User: The target is the PTS EIIA type-2 domain of the multiphosphoryl transfer protein from Xanthomonas campestris pv. campestris.

Target sequence: APVTPDLVRLRATARDKDDAIAQAAQLLVAAGCVAPGYDASMRRREGLANTFLGHGLAIPHGVGEDRHLVRRDGIAVLQLPEGVEWNPGQTTRLVVGIAAQSDTHITLLRRLTRLIQDPAQLEALFTTDDPAVIVAALTGD

Starting nanobody sequence: QLQLVESGGGLVQAGGSMRLSCAASRNIADDEMGWHRQAPGKQRELVAKILLEIINYADSVKGRFTISRDNTKNTVYLQMNSLKVEDTAVYYCAAYDYGSGTIYWGQGTQVTVSS

This is the structural model for those sequences.
């Protein structure tokens, strides 16, 4: 699966949306999933049509033309207990940064849809101190 | 490789309603579909988007506009109620293809709300 405990950062803080995206990209770089510079690609994608999903979730990822920066699929998770403003009036508490060469986006999106339909499970992800809980929720078994 | 064609725009009085349609040239069930608008002299802004079962609206239209999708017709709709003069803009249909990472735009349809 493209998410592992070393791609999960619990109890993080972010100054703003750009800082949150940078932290997610740093996790992906450190794990060898993407080349340096992927954060700029994620910010470009965010500028085309923001990646906020509602329900405290955002899914920043790079533009298609920068796919060459992806070395292998990876999903970085940044847990923000204090949240960060993603758009006016819209707060993100879990940033799910995606690096994909394949259909990982759609598989992840379907799992996130299921989580959104279960507010108690989603709240558990916002508050857990165990990265395995997040990994299990995003891999779907 | 994806074509989007908007229809339904025109002139409407303030307080009125209008429905926009966006026909896609292929199945769009897994695409992020959205409506954006651009008023003269302003930047294009997201109005509404739908991705699978997840729907988001700009604060300025929440409660007045409804996005919906009919996947059997490859069509996305924007129902606009309680229209205001400030809703006047060119409305664009957009599709983000997660597989290719490409965003596709329609040609736009003018909506003019008169007082």
């Amino acid at each position: 699966a493209p998410v592992t405990p070393d791609l999960v950062r619990l109890r993080a803080t972010a100054r703003d949306k750009d800082d949150a995206i940078a932290q997610a990209a740093q996790l992906l770089v450190a794990a060898g999933c993407v080349a340096p510079g992927y954060d700029a690609s994620m910010r470009r994608r965010e500028g085309l049509a923001n990646t906020f999903l509602g329900h405290g979730l955002a899914i920043p990822h790079g533009v298609g033309e920068d796919r060459h920066l992806v070395r292998r699929d990876g999903i970085a998770v940044l847990q923000l207990p204090e949240g960060v403003e993603w758009n006016p009036g819209q707060t993100t508490r879990l940033v799910v940064g995606i690096a994909a060469q394949s259909d990982t986006h759609i598989t992840l999106l379907r799992r996130l849809t299921r989580l959104i339909q279960d507010p108690a499970q989603l709240e558990a992800l916002f508050t857990t101190d165990d990265p395995a809980v997040i990994v299990a929720a995003l891999t779907g078994d | 490789q994806l074509q989007l064609v908007e229809s339904g725009g025109g002139l409407v009085q303030a307080g009125g309603s209008m429905r926009l349609s966006c026909a896609a040239s292929r199945n769009i069930a897994d695409d992020e579909m959205g409506w954006h608008r651009q008023a003269p002299g302003k930047q294009r802004e997201l109005v509404a988007k739908i991705l699978l079962e997840i729907i988001n609206y700009a604060d300025s239209v929440k409660g007045r506009f409804t996005i919906s999708r009919d996947n059997t017709k490859n069509t996305v709709y924007l129902q606009m109620n309680s229209l205001k003069v400030e809703d006047t803009a060119v409305y664009y249909c957009a599709a983000y293809d997660y597989g290719s990472g490409t965003i596709y735009w329609g040609q736009g349809t003018q909506v003019t709300v008169s007082s």

Advisor: All the structures and binding effects discussed here are predicted by computation, and none is measured.

User: If the binder carries asparagine in place of Leu52, in CDR2, does its predicted binding get stronger?

Advisor: No, it is predicted to weaken instead. Leucine rests against the target's Leu109 and Arg110, whereas asparagine only grazes Leu109 and Thr113, and binder Asp30 loses its salt bridge to target Arg110. A small polar amide probably covers this greasy helix surface poorly. Leucine stays.

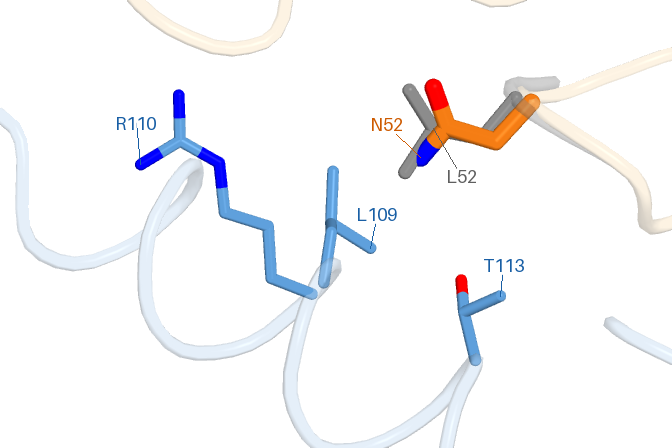
Asparagine (orange) in place of binder Leu52 (gray), with target Leu109, Arg110 and Thr113 in blue. The close-ups each come from a single predicted structure, whose polar contacts are dashed; the description keeps to bonds found in a majority of the models.

User: Should phenylalanine in place of the same Leu52 be considered a downgrade?

Advisor: No, it is predicted to be essentially a lateral move. The ring keeps leucine's contacts and reaches target Ile106, while binder Glu53 loses its hydrogen bond to target Gln117. A larger hydrophobic residue seems acceptable without being useful, so the starting design stands.

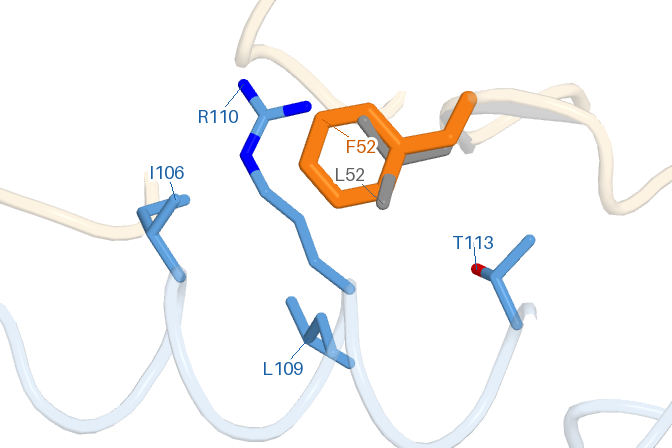
Phenylalanine in place of binder Leu52, with target Ile106, Leu109, Arg110 and Thr113.

User: With leucine in place of Gly101, in CDR3, is the binder a weaker or stronger partner?

Advisor: Stronger, the predictions suggest. Glycine makes a backbone-to-backbone hydrogen bond with target Gly64. Leucine trades it for packing against the target's Val63, Gly64 and His105, probably filling space that glycine leaves empty. This becomes the best design so far.

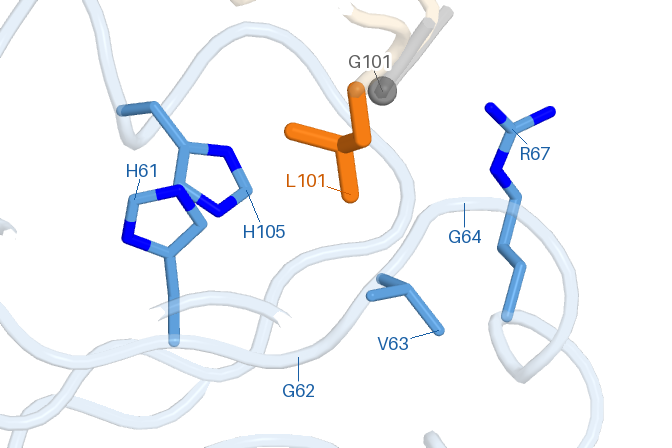
Leucine in place of binder Gly101, with target Val63, Gly64, Arg67 and His105.

User: Which way does the predicted affinity move with threonine in place of the binder's Glu53, in CDR2?

Advisor: The computed affinity stays put. Glutamate lies against target Thr113 and hydrogen-bonds to Gln117, while the shorter threonine hardly reaches either. Those contacts appear to contribute little, and the edit is not kept.

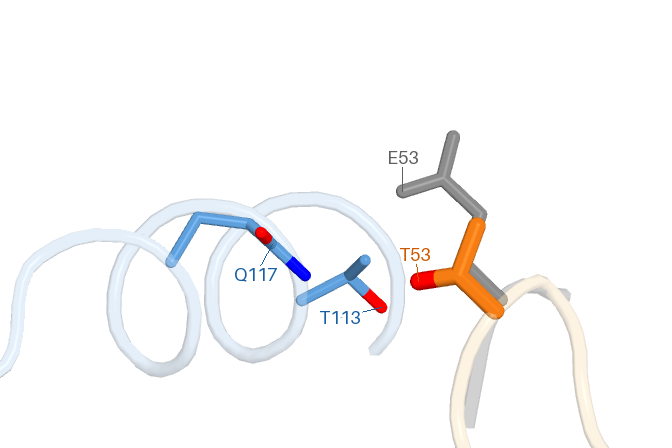
Threonine in place of binder Glu53, with target Thr113 and Gln117.

User: This round gives the binder glutamate in place of Asp30 in CDR1, valine in place of Leu51 in CDR2 and tyrosine in place of Gly99 in CDR3. Tell me if that compromises binding.

Advisor: It doesn't; it strengthens predicted binding. Glu30 keeps the salt bridge to target Arg110 but leaves Ile106, and Val51 still meets target Leu109. Where glycine merely brushes target Arg67, Tyr99 hydrogen-bonds to it through the backbone and lies against target Asp103 and Ile106. The added coverage may help, but no edit can be credited alone. All three carry forward.

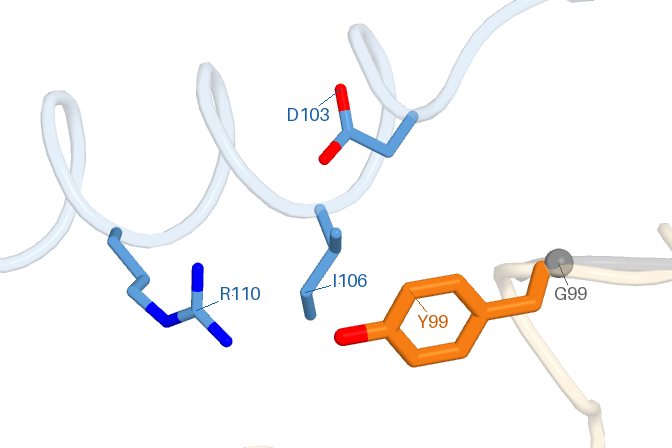
Tyrosine in place of binder Gly99, with target Asp103, Ile106 and Arg110.

User: Could the binder's affinity be boosted by glutamine in place of Glu32 in CDR1, glutamate in place of Leu52 and aspartate in place of Glu53?

Advisor: No, they are expected to reduce binding. Glu32 skims the target's Arg45, Ala49 and Asn50, and glutamine skims only Asn50. Glu52 abandons target Leu109 and Arg110 for Thr113, and Asp53 loses the hydrogen bond to target Gln117. Losing the hydrophobic leucine is a plausible cause, given the first round, though the edits are not separated. None is kept.

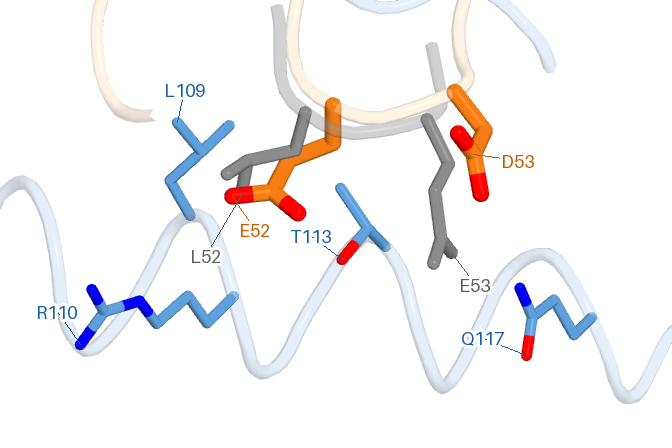
Glutamate in place of binder Leu52 and aspartate in place of Glu53, with target Leu109, Arg110, Thr113 and Gln117.

User: If the binder carries leucine in place of Val51, tryptophan in place of Ile54 in CDR2 and aspartate in place of Tyr99, does binding get stronger?

Advisor: No, predicted binding stays about the same. Leu51 touches target Leu109 as valine does. Trp54 keeps isoleucine's contacts with target Leu53, Thr113 and Ile116, adds His55, Leu57 and Leu112, and hydrogen-bonds to Thr113. Asp99 keeps the backbone bond but gives up tyrosine's packing. Gains and losses may cancel, or each may matter little. The best design so far is unchanged.

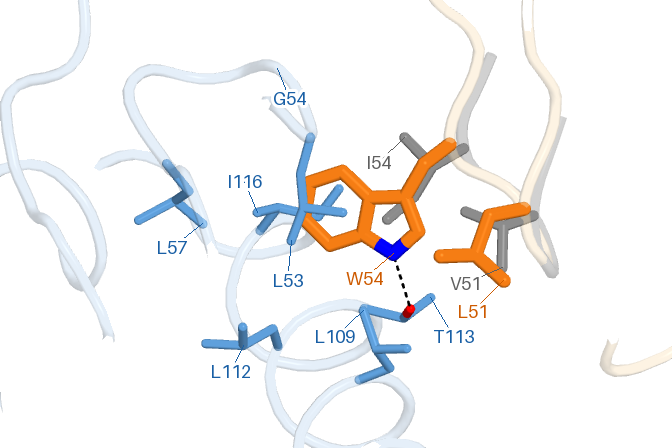
Tryptophan in place of binder Ile54 and leucine in place of Val51, with target Leu53, Leu57, Leu109, Leu112, Thr113 and Ile116.

User: Is tryptophan in place of the binder's Glu30 a downgrade from the best design so far?

Advisor: Yes, a predicted downgrade. The salt bridge to target Arg110 gives way to packing against Ile106 and Arg110, and binder Tyr99 loses touch with target Asp103. The bulky ring may disturb its neighbours, with the lost charge possibly adding to the cost. Glutamate stays.

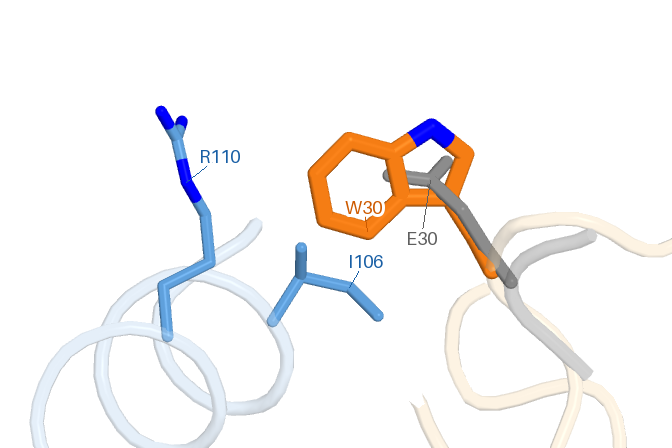
Tryptophan in place of binder Glu30, with target Ile106 and Arg110.

User: Does phenylalanine in place of Val51 make the binder a weaker or stronger partner?

Advisor: Apparently neither, as modelled. The ring extends beyond target Leu109 to Ile106 and Thr113, but binder Leu52 shifts off target Leu109 and Arg110 onto Thr113. The neighbouring side chains seem to compete for one surface, and valine is retained.

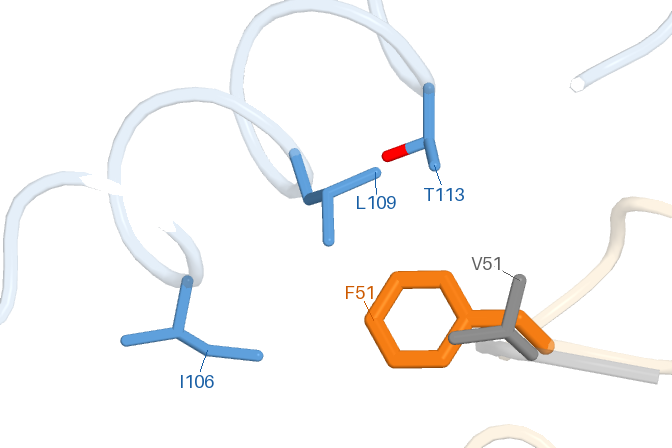
Phenylalanine in place of binder Val51, with target Ile106, Leu109 and Thr113.

User: In which direction does affinity move with lysine in place of the binder's Glu53?

Advisor: Nowhere, according to the prediction. Lysine still leans on target Thr113 but lacks the hydrogen bond to Gln117. Since even a reversed charge is tolerated, this position looks permissive. The edit is not carried forward.

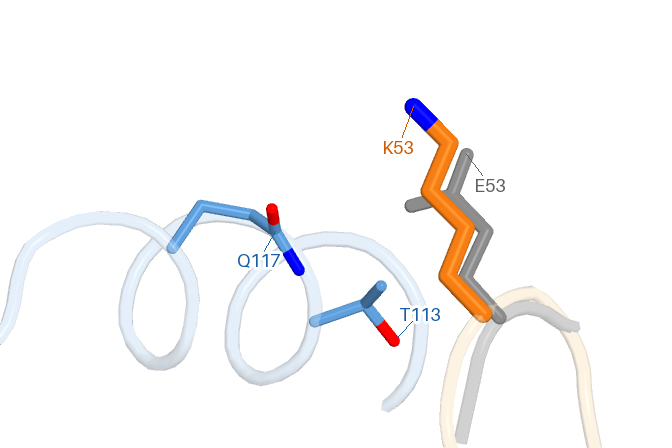
Lysine in place of binder Glu53, with target Thr113 and Gln117.

User: Tell me if asparagine in place of the binder's Glu32 compromises binding.

Advisor: Yes, predicted binding is compromised. Glutamate only brushes target Arg45, Ala49 and Asn50, and asparagine makes no lasting contact. Binder His36 also loses its contact with target Ala49, and binder Tyr57 its backbone hydrogen bond to target Gln90. Glutamate's light contacts hardly explain the result, but its charge may matter, since it forms a salt bridge with target Arg45 in the starting model. Glu32 stays.

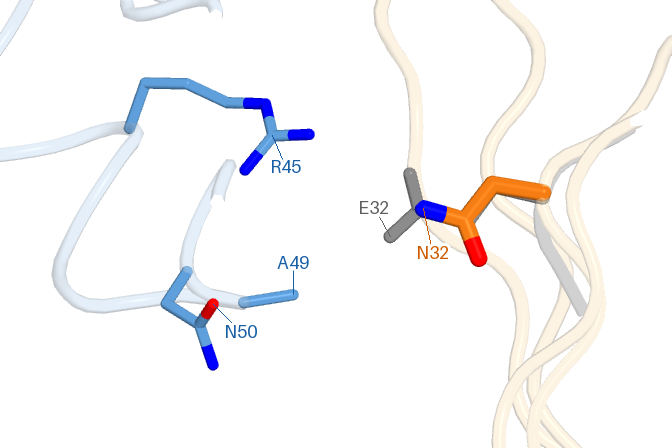
Asparagine in place of binder Glu32, with target Arg45, Ala49 and Asn50.

User: Could aspartate in place of Leu101 boost the binder's affinity?

Advisor: No, it is expected to reduce it. In the best design so far, leucine nestles against target Gly64, Arg67 and His105. Aspartate gains a salt bridge to Arg67 but leaves His105, while binder Tyr96 loses its hold on target His61 and binder Tyr98 on target Ile59. The new charge pair apparently cannot repay the disrupted CDR3 packing, so leucine remains.

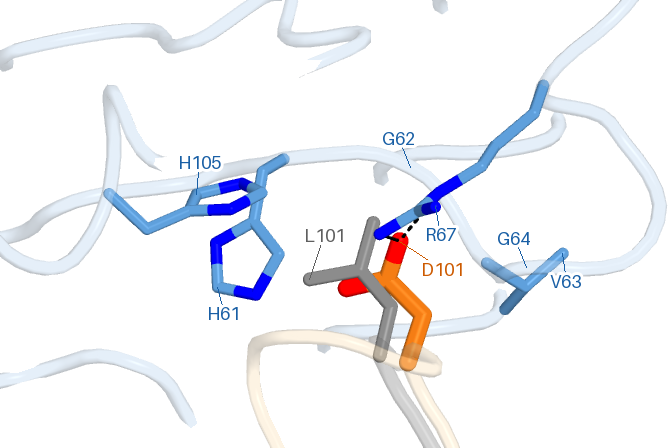
Aspartate in place of binder Leu101, with target His61, Gly64, Arg67 and His105.

User: If the binder has glutamate in place of Tyr99, does it bind more strongly?

Advisor: No, computed binding stays about the same. The backbone hydrogen bond to target Arg67 survives, but packing against Asp103 and Ile106 goes, and the new negative charge sits near that of Asp103. The absence of a penalty suggests that this side chain matters little. Tyrosine is retained.

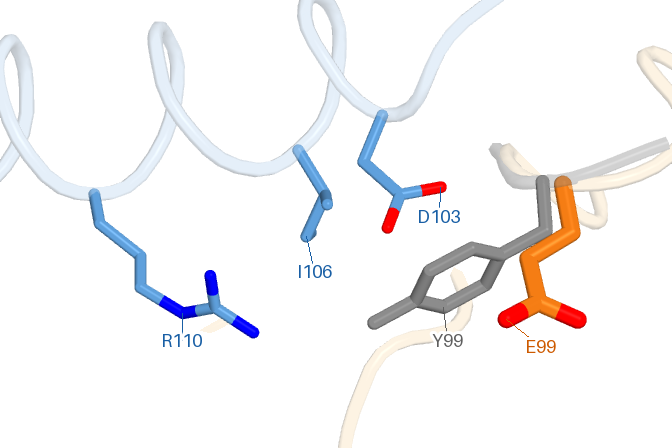
Glutamate in place of binder Tyr99, with target Asp103, Ile106 and Arg110.

User: Should arginine in place of that same Tyr99 count as a downgrade?

Advisor: No, the prediction is essentially a lateral move. Arginine also drops tyrosine's packing while preserving the backbone bond to target Arg67. Opposite charges fare alike, which fits an interaction made mainly through the backbone. Tyrosine again stays.

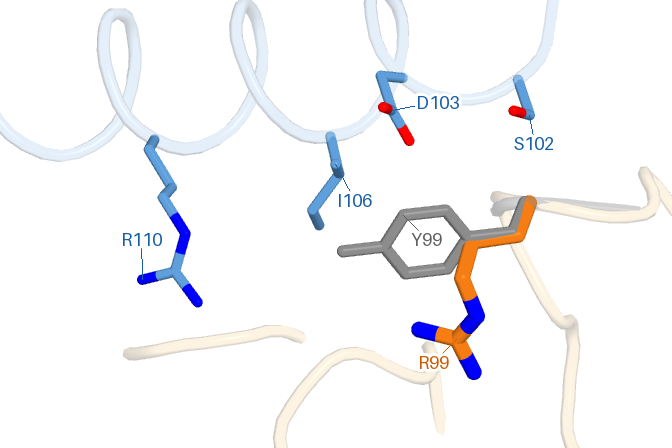
Arginine in place of binder Tyr99, with target Ser102, Asp103, Ile106 and Arg110.

User: Is the binder a weaker or stronger partner with phenylalanine in place of Glu32?

Advisor: Weaker, it appears from the predictions. The ring settles against target Ala49, which glutamate only skims, but binder His36 loses that contact and binder Lys49 exchanges its hydrogen bond to the backbone of target Asn50 for one to the side chain. Like asparagine and glutamine, phenylalanine removes the negative charge near target Arg45, a plausible common cause. The edit is dropped.

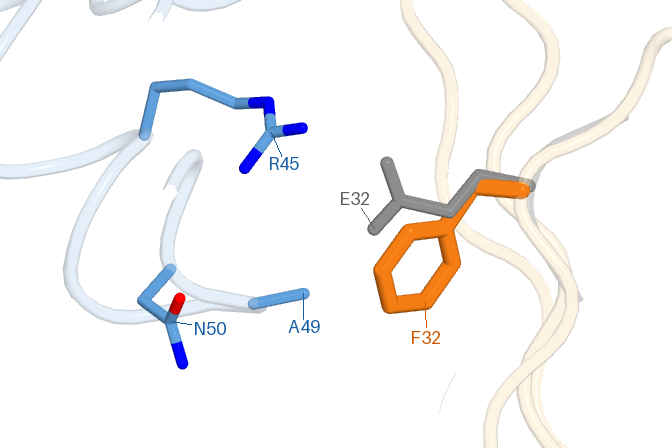
Phenylalanine in place of binder Glu32, with target Arg45, Ala49 and Asn50.

User: Which way does affinity move with valine in place of the binder's Asn56, in CDR2?

Advisor: Upward, as predicted. Asparagine touches target Leu53 and hydrogen-bonds to its backbone. Valine gives up that bond and sits against both Phe52 and Leu53 of the target, whose hydrophobic side chains probably prefer a nonpolar neighbour. This becomes the best design so far.

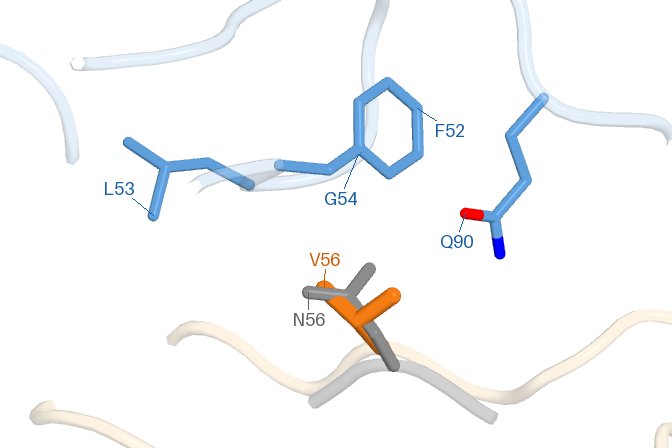
Valine in place of binder Asn56, with target Phe52, Leu53, Gly54 and Gln90.

User: Could leucine in place of Glu30, aspartate in place of Glu53 and arginine in place of Tyr99 together boost the binder's affinity?

Advisor: No, binding is expected to stay level. Leu30 loses the salt bridge and only grazes target Arg110. Asp53 keeps contact with target Thr113 but not Gln117, and Arg99 keeps target Arg67 and Ile106 but not Asp103. Unless the other edits compensate, the salt bridge is dispensable, which points to bulk as tryptophan's problem at binder position 30. These edits are not kept.

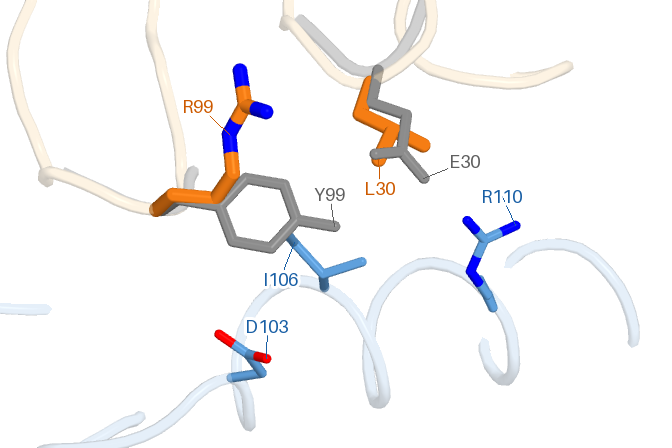
Arginine in place of binder Tyr99 and leucine in place of Glu30, with target Asp103, Ile106 and Arg110.

User: Which design ranks best overall?

Advisor: It is the binder with Glu30, Val51, Val56, Tyr99 and Leu101. It ranks far above the start in the predictions, and its interface is modelled with confidence.

Its sequence is: QLQLVESGGGLVQAGGSMRLSCAASRNIAEDEMGWHRQAPGKQRELVAKIVLEIIVYADSVKGRFTISRDNTKNTVYLQMNSLKVEDTAVYYCAAYDYYSLTIYWGQGTQVTVSS

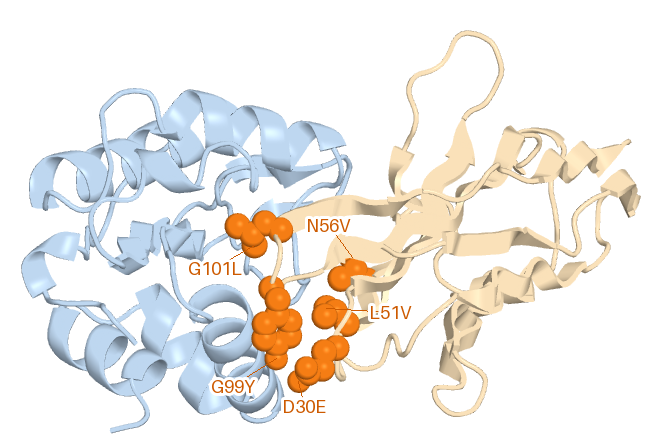
The whole final complex, with the target pale blue, the binder pale orange and the side chains that differ from the start as orange spheres.

User: What does this target want from a binder?

Advisor: The predictions favor nonpolar side chains of moderate size on the target's helices and nearby loops. The clearest cases are binder Leu101 against target Gly64, Arg67 and His105, and binder Val56 against target Phe52 and Leu53, each an improvement alone despite costing a hydrogen bond. Binder position 52 does best with leucine or phenylalanine over target Leu109 and Arg110. Among charged residues, the predictions most clearly favor binder Glu32, near target Arg45.

The modelled interface also rests on binder residues that these rounds leave untested. Lys49 bonds to the backbone of target Asn50 and Phe52, Tyr96 bonds to target Arg45 and His61, and Tyr98 covers target Ile59, Ile106 and Leu109.

Binder positions 53 and 99 accept either charge. Extra bulk brings no predicted gain at 51, nor at 54, where it appears only alongside other edits. The predictions favor avoiding polar residues at binder position 52, aspartate at 101, tryptophan at 30 and the loss of glutamate at 32.